# Side-chain swaps in a minibinder against a MerR family regulator

The target was a MerR helix-turn-helix family regulatory protein from Gemmiger formicilis, possibly a single domain of the full protein. Its site was largely helical, with nonpolar leucine, isoleucine and methionine side chains lying among basic arginines and lysines.

Target sequence: MPEDMKKLFQITEAARACSLSRSTLLRLEEKGLLTPAYTAPDSGRRYYDNHNVARIIQIEKLKAMGLC

Starting minibinder, 94 residues: SNPMFMENLDIHEKYLREALKDPGAFARYIRDLKAFRKKHEKDKSKAAKVLVPLAEQALAELDAAGGDLAEMRKIGQEYVNVMKALRLLAREAQ

Predicted structure:
Amino acid sequence: MPEDMKKLFQITEAARACSLSRSTLLRLEEKGLLTPAYTAPDSGRRYYDNHNVARIIQIEKLKAMGLC
Amino acid sequence: SNPMFMENLDIHEKYLREALKDPGAFARYIRDLKAFRKKHEKDKSKAAKVLVPLAEQALAELDAAGGDLAEMRKIGQEYVNVMKALRLLAREAQ
Repeated sequence: MPEDMKKLFQITEAARACSLSRSTLLRLEEKGLLTPAYTAPDSGRRYYDNHNVARIIQIEKLKAMGLC
Repeated sequence: SNPMFMENLDIHEKYLREALKDPGAFARYIRDLKAFRKKHEKDKSKAAKVLVPLAEQALAELDAAGGDLAEMRKIGQEYVNVMKALRLLAREAQ
């Protein structure tokens, strides 16, 4: 069984944790560059897991360093 | 684009192209990431300070995958996606 301690974050929580806007996260999803762990079928509400947040943090760190 | 950034991205993209049709693709992916790290480990540029740790993180995740080919291909795809996301965000900021 997987551990029951898996934490899910709504889009606002994920955006705040990573210093990226909600619209940025939705744009990355639209381009196929980030897939939320779960999208509720009745509301379309996105939920992000710790793996998603780790990828978002990597993107933010790279962006903050001004590589491009 | 920054040449070091493109060098790193090319490593991940090459793996994705080869992974489904060449059993040696994974070993070459690991070799290429290790070579990238070694080649740039003393480079003090902003690019190296970001890209060398990114390669180290990729190597750690691939090691943790324990030879699971589906998981390793997923990791490669995620790293391509991270780097493409950076390119997208950098273009929009200009």

All structures and outcomes described here came from a structural model and, though plausible, remain unverified predictions.

The starting binder met the target mainly through helices 3 and 4. In each trial, a script made a pair of swaps in the current lead, the best design up to that point, and the variant was compared with that lead. Swaps always refer to binder residues.

## Trial 1: Glu61Ser and Asn81Lys

With Glu61Ser and Asn81Lys, the variant was predicted to bind far more weakly than the starting design. In helix 3, Glu61 had formed a salt bridge with target Arg55; in helix 4, Asn81 had rested against target Leu33. The variant could not be placed reliably, but losing an acid and adding a base plausibly suited this positively charged surface poorly.

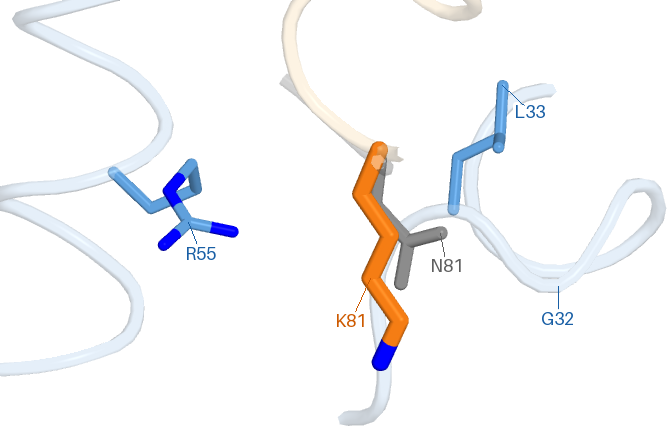
Asn81Lys near target Gly32, Leu33 and Arg55, with the old side chain gray, the new one orange and target residues blue. Dashes in these pictures mark polar contacts in a single prediction; the text goes by what most predictions agree on, which may be fewer bonds.

## Trial 2: Glu78Asn and Tyr79His

Following Glu78Asn and Tyr79His, the modelled complex was less stable. On helix 4, Glu78 had hydrogen-bonded to target His51 and paired with target Arg55, while Tyr79 had lain against that arginine and hydrogen-bonded to target Gln58. No dependable binding geometry emerged. Asparagine lacks the charge for a salt bridge, and histidine lacks tyrosine's reach, so either could have been responsible.

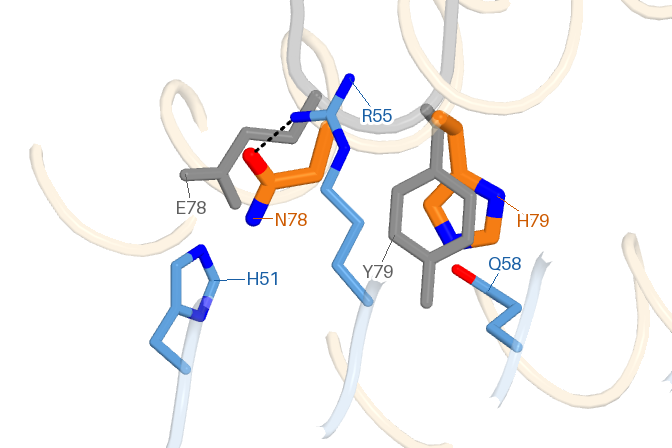
Glu78Asn and Tyr79His beside target His51, Arg55 and Gln58.

## Trial 3: Met72Ala and Leu88Tyr

Under Met72Ala and Leu88Tyr, the predicted interface became stronger, and the variant became the current lead. Position 72 in helix 4 made no lasting target contact with either side chain. Further along, Leu88 had only grazed the target, whereas Tyr88 packed against target Leu28 and Lys31. Binder Tyr79 and Leu89 also gained packing, on target Gln58 and Leu28 respectively. The larger ring probably filled spare room, although its effect was not isolated.

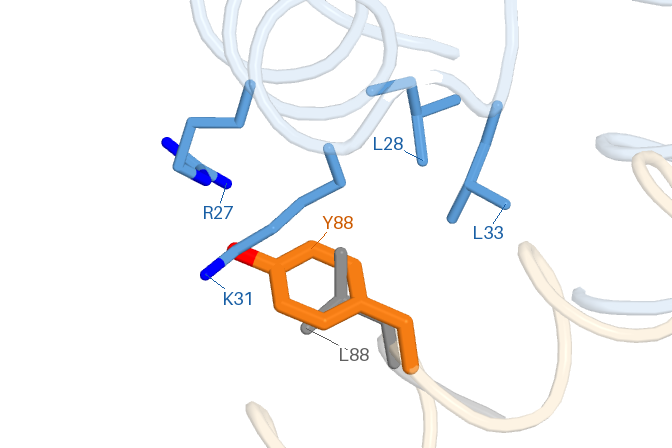
Leu88Tyr among target Arg27, Leu28, Lys31 and Leu33.

## Trial 4: Val50Arg and Glu92Tyr

The Val50Arg and Glu92Tyr variant was expected to bind much more weakly than the current lead. Val50 in helix 3 had contacted target Leu62 and Met65, and Glu92, near the end of helix 4, had formed a salt bridge with target Arg27. The variant's position was uncertain. A charge on a nonpolar patch and a lost ion pair were both plausible costs.

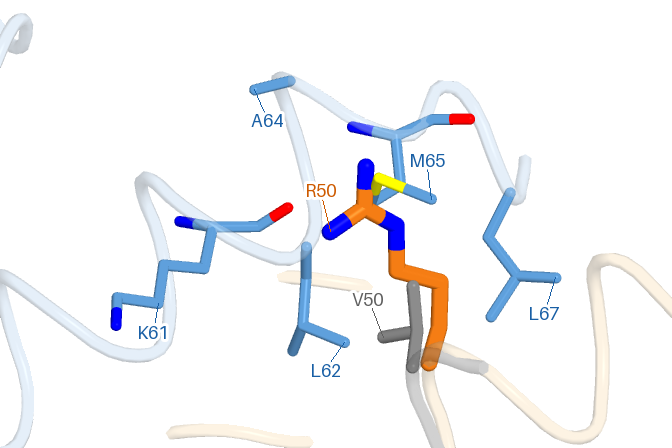
Val50Arg, overlaid on the lead's pose, near target Lys61, Leu62 and Met65.

## Trial 5: Glu61Met and Glu92Ala

After Glu61Met and Glu92Ala, the complex was predicted to be far less stable, and no clear binding arrangement was found. The glutamates had paired with target Arg55 and Arg27 respectively. Neither replacement can offset an arginine's charge, which suggested that at least one of these pairings mattered.

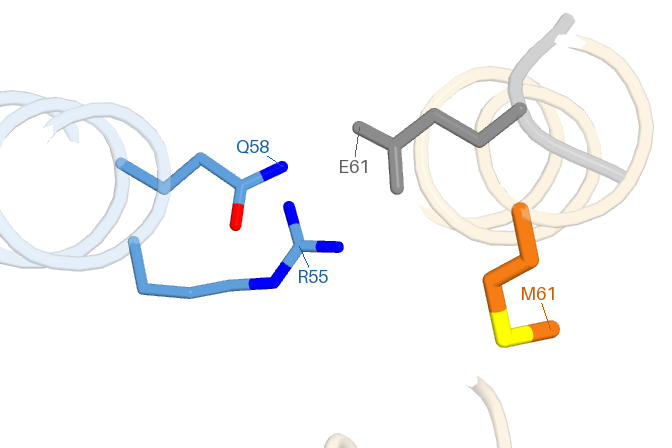
Glu61Met, overlaid on the lead's pose, beside target Arg55 and Gln58.

## Trial 6: Lys84Gln and Leu86Gln

With Lys84Gln and Leu86Gln, the computed interface became much weaker. Both positions lay in helix 4, where Lys84 had leaned on target Leu33, and Leu86 on target Leu62, Lys63 and Leu67. The model gave no trustworthy placement. Glutamine at 86 may have put a polar group among nonpolar atoms while retaining most of leucine's bulk.

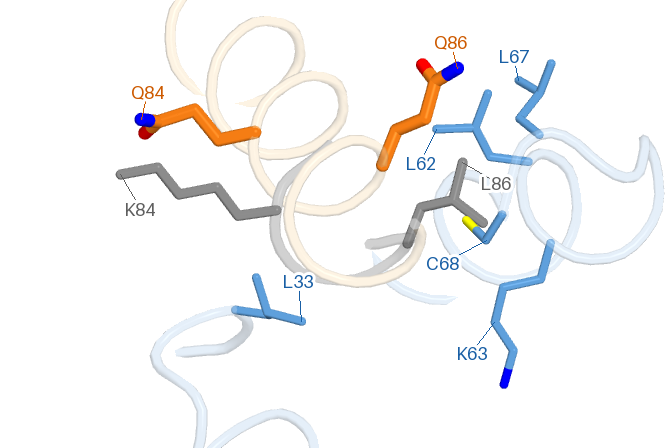
Leu86Gln and Lys84Gln with target Leu33, Leu62, Lys63 and Leu67.

## Trial 7: Val82Ile and Ala90Phe

Against the current lead, the Val82Ile and Ala90Phe variant was predicted to bind far less tightly. On helix 4, Val82 had fitted against target Arg55, Gln58 and Ile59, and Ala90 against target Cys68. Both swaps added nonpolar volume where contact already existed, so crowding was a reasonable explanation, though no reliable pose was available to confirm it.

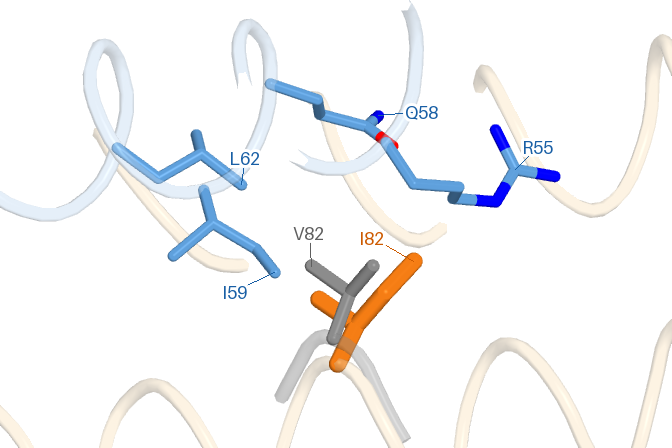
Val82Ile among target Arg55, Gln58, Ile59 and Leu62.

## Trial 8: Tyr79Phe and Lys84Pro

Following Tyr79Phe and Lys84Pro, the modelled complex lost much of its stability and had no well-defined arrangement. Phenylalanine lacks the hydroxyl with which Tyr79 could hydrogen-bond to target Gln58. Proline, replacing the lysine beside target Leu33, cannot donate a backbone hydrogen bond and may have bent helix 4.

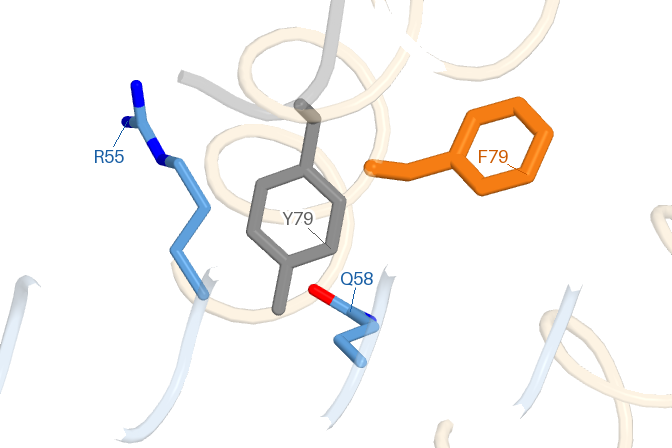
Tyr79Phe beside target Arg55 and Gln58.

## Trial 9: Glu78Trp and Asn81Trp

Under Glu78Trp and Asn81Trp, the interface was predicted to weaken. Trp78 lay against target Arg55 and Gln58 but gave up the glutamate's salt bridge and its hydrogen bond to target His51. Trp81 hydrogen-bonded to the backbone of target Leu33 and reached target Arg55, Gln58 and Ile59. The binder shifted, gaining packing along helix 4 while its Val50 and Leu54 lost contact with target Leu62 and Gln58. The added surface apparently did not repay these losses.

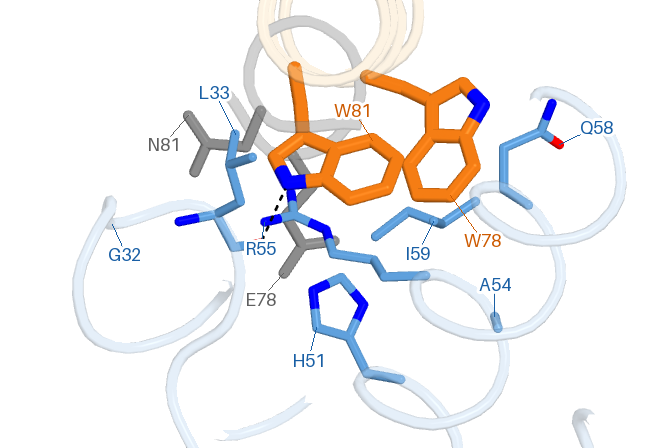
Asn81Trp and Glu78Trp with target Leu33, His51, Arg55, Gln58 and Ile59.

## Trial 10: Leu86His and Arg87Gln

The Leu86His and Arg87Gln variant bound more weakly than the current lead in the model. His86 still touched target Leu62 and Leu67 and added hydrogen bonds to the backbone of target Lys63 and Leu67. Gln87 lost the arginine's faint contact with target Cys68, and binder Ala85 came away from target Leu28. A bulky polar ring may have fitted poorly here despite its hydrogen bonds.

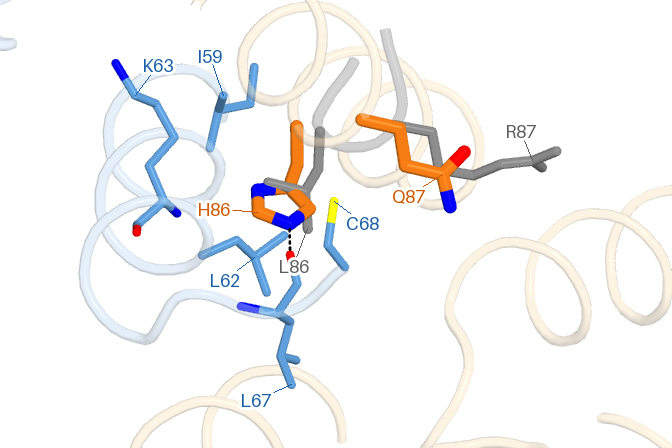
Leu86His and Arg87Gln near target Leu62, Lys63, Leu67 and Cys68.

## Trial 11: Asp68Asn and Leu86Gly

Following Asp68Asn and Leu86Gly, the complex was predicted to be far more stable, and this variant became the current lead. Binder position 68, in a loop, had no persistent target contact before or after. Gly86 only brushed target Ile59, Leu62 and Lys63, yet binder Phe5, Ala47 and Leu51 all gained packing on target Met65. Binder Gln57 and Lys84 lost their contacts with target Gln58 and Leu33.

Removing the side chain at 86 perhaps let the partners settle together, which leucine, glutamine and histidine would all have hindered. A contribution from Asp68Asn could not be excluded.

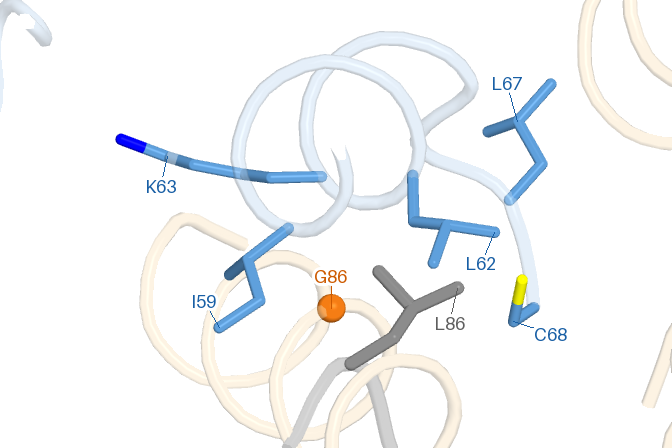
Leu86Gly with target Ile59, Leu62, Lys63 and Leu67.

## Trial 12: Glu61Arg and Ala90Ile

With Glu61Arg and Ala90Ile, the computed interface became weaker. Arg61 replaced the salt bridge with a like charge close to target Arg55, and binder Glu78 and Tyr79 each lost an interaction with that residue. Ile90 met target Lys63 and Gly66, just as alanine had. Charge repulsion was the more evident explanation.

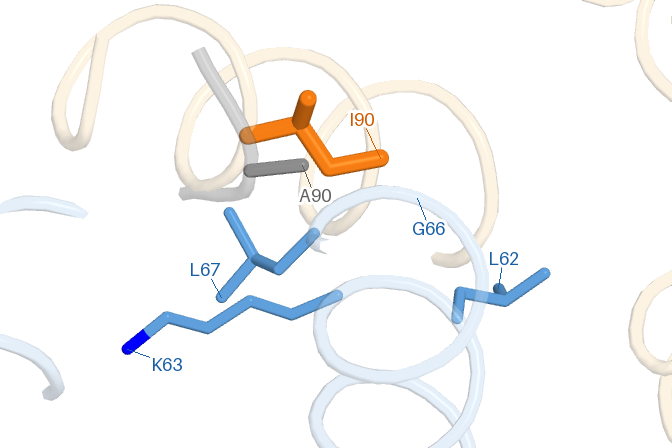
Ala90Ile near target Leu62, Lys63, Gly66 and Leu67.

## Trial 13: Val50Thr and Ala72Met

The Val50Thr and Ala72Met variant was predicted to bind about as well as the current lead, which was retained. Threonine, similar in shape to valine, preserved the packing on target Lys61, Leu62 and Met65, and binder Lys46 also reached that methionine. The restored Met72 had no sustained target contact, consistent with Tyr88 having driven the gain in trial 3.

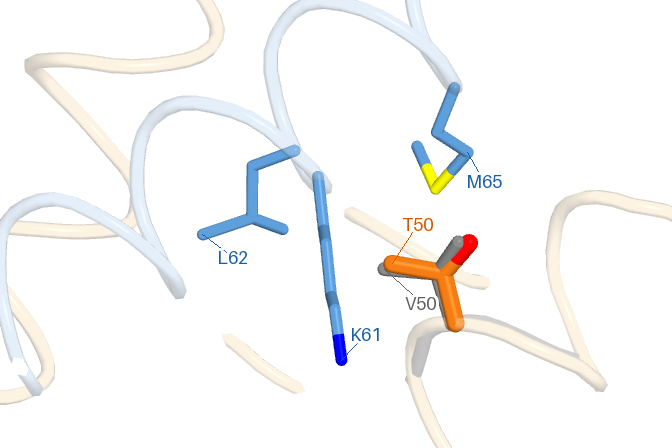
Val50Thr against target Lys61, Leu62 and Met65.

## Trial 14: Glu61Val and Val82Tyr

After Glu61Val and Val82Tyr, the modelled complex was much less stable. Val61 touched target Gln58 but could not pair with target Arg55. Tyr82 kept the contacts with target Arg55 and Ile59 while trading Leu62 for Gln58, and binder Ala47 and Val50 lost packing on the target stretch from Lys61 to Met65. The large ring may have levered helix 3 away, compounding the lost charge.

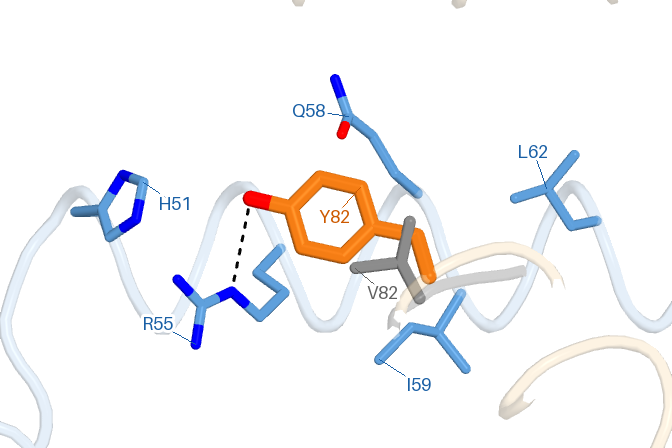
Val82Tyr among target Arg55, Gln58, Ile59 and Leu62.

## Trial 15: Glu61Trp and Glu92Lys

Under Glu61Trp and Glu92Lys, the interface was expected to become far weaker, and the binder's placement was unresolved. As in trial 5, the acids facing target Arg55 and Arg27 were both removed. Lysine at 92 would probably also have repelled the latter arginine.

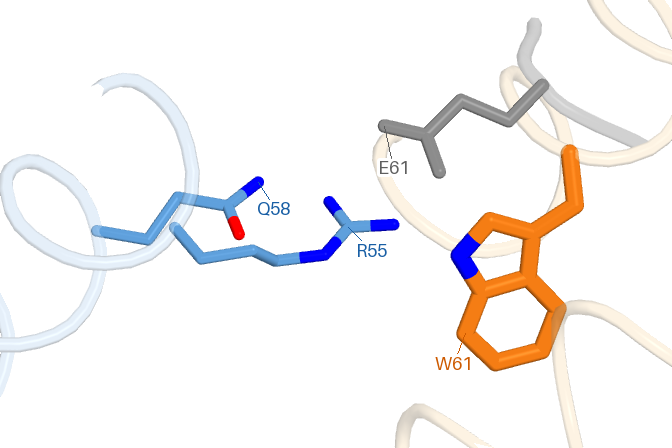
Glu61Trp, overlaid on the lead's pose, beside target Arg55 and Gln58.

## Trial 16: Lys84Glu and Arg91Pro

Relative to the current lead, the Lys84Glu and Arg91Pro variant had far weaker predicted binding and no credible pose. Lys84 had only skimmed target Leu33, and Arg91 had made no steady contact, so the contacts did not explain the result. Proline may have distorted the end of helix 4, which carried Glu92.

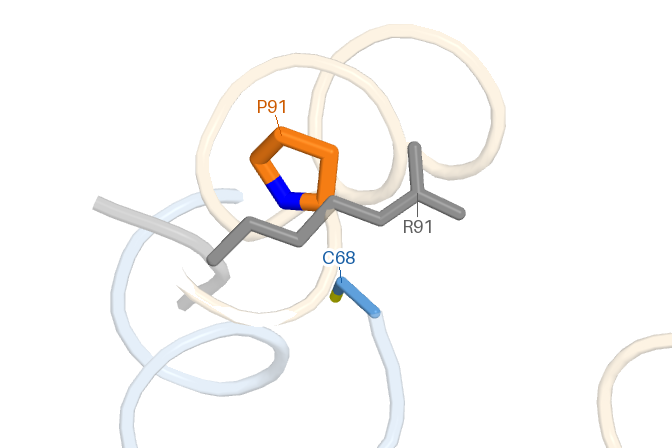
Arg91Pro near target Cys68.

## Trial 17: Asn2Pro and Glu61Asp

Following Asn2Pro and Glu61Asp, the computed complex was less stable. Pro2, in the amino-terminal loop, lost the asparagine's light contact with target Leu67 and Cys68. Asp61 kept the salt bridge to target Arg55, but binder Phe5, Tyr79 and Val82 lost interactions with target Met65, Gln58 and Leu62 respectively. Either the shorter acid or the stiffer loop could have disturbed the fit.

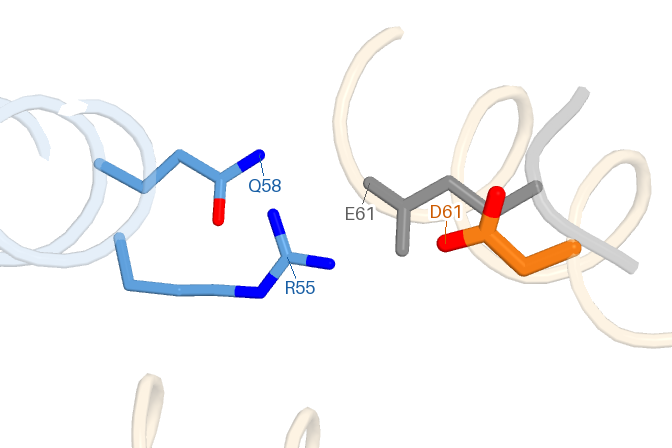
Glu61Asp beside target Arg55 and Gln58.

## Trial 18: Ala27Arg and Arg87Leu

With Ala27Arg and Arg87Leu, the predicted interface became neither appreciably stronger nor weaker, and the current lead stood. Binder positions 27, in helix 2, and 87, in helix 4, made no stable target contact before or after, which probably explained their tolerance.

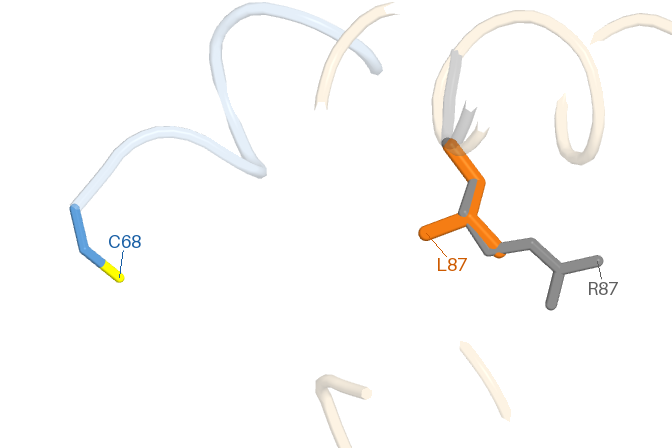
Arg87Leu near target Cys68.

## The resulting design and the target's preferences

The best design came from trial 11 and carried Asp68Asn, Met72Ala, Leu86Gly and Leu88Tyr. It was predicted to bind far better than the starting design, through a confidently modelled interface.

Final sequence: SNPMFMENLDIHEKYLREALKDPGAFARYIRDLKAFRKKHEKDKSKAAKVLVPLAEQALAELDAAGGNLAEARKIGQEYVNVMKAGRYLAREAQ

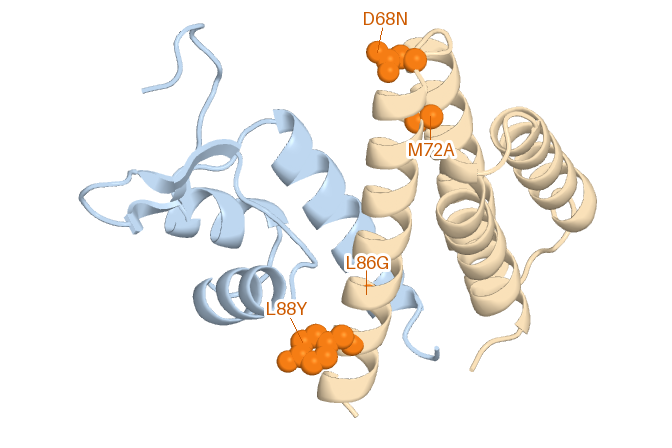
The final complex, with the target pale blue, the binder pale orange and side chains that differ from the start as orange spheres.

Because swaps came in pairs, preferences at single positions remained inferences. The predictions favored glutamates at binder positions 61 and 78, facing target Arg55, and at 92, facing target Arg27. They also favored tyrosine at 79, hydrogen-bonding to target Arg55 and Gln58, and at 88, where it packed on target Leu28 and Lys31 and, in the final model, hydrogen-bonded to target Arg27.

Elsewhere, the predictions favored a close nonpolar fit. Binder Phe5, Ala47, Val50, Leu51 and Leu54 covered the patch around target Leu62 and Met65, with threonine tolerated at 50. Along binder helix 4, Val82, Ala85 and Leu89 lay across the surface formed by target Leu28, Leu33 and Ile59, with glycine preferred at 86 and alanine sufficient at 90. The changes to avoid, on these predictions, were removing or reversing the charges facing the target's arginines, adding bulk at 82, 86 or 90, and placing proline within helix 4.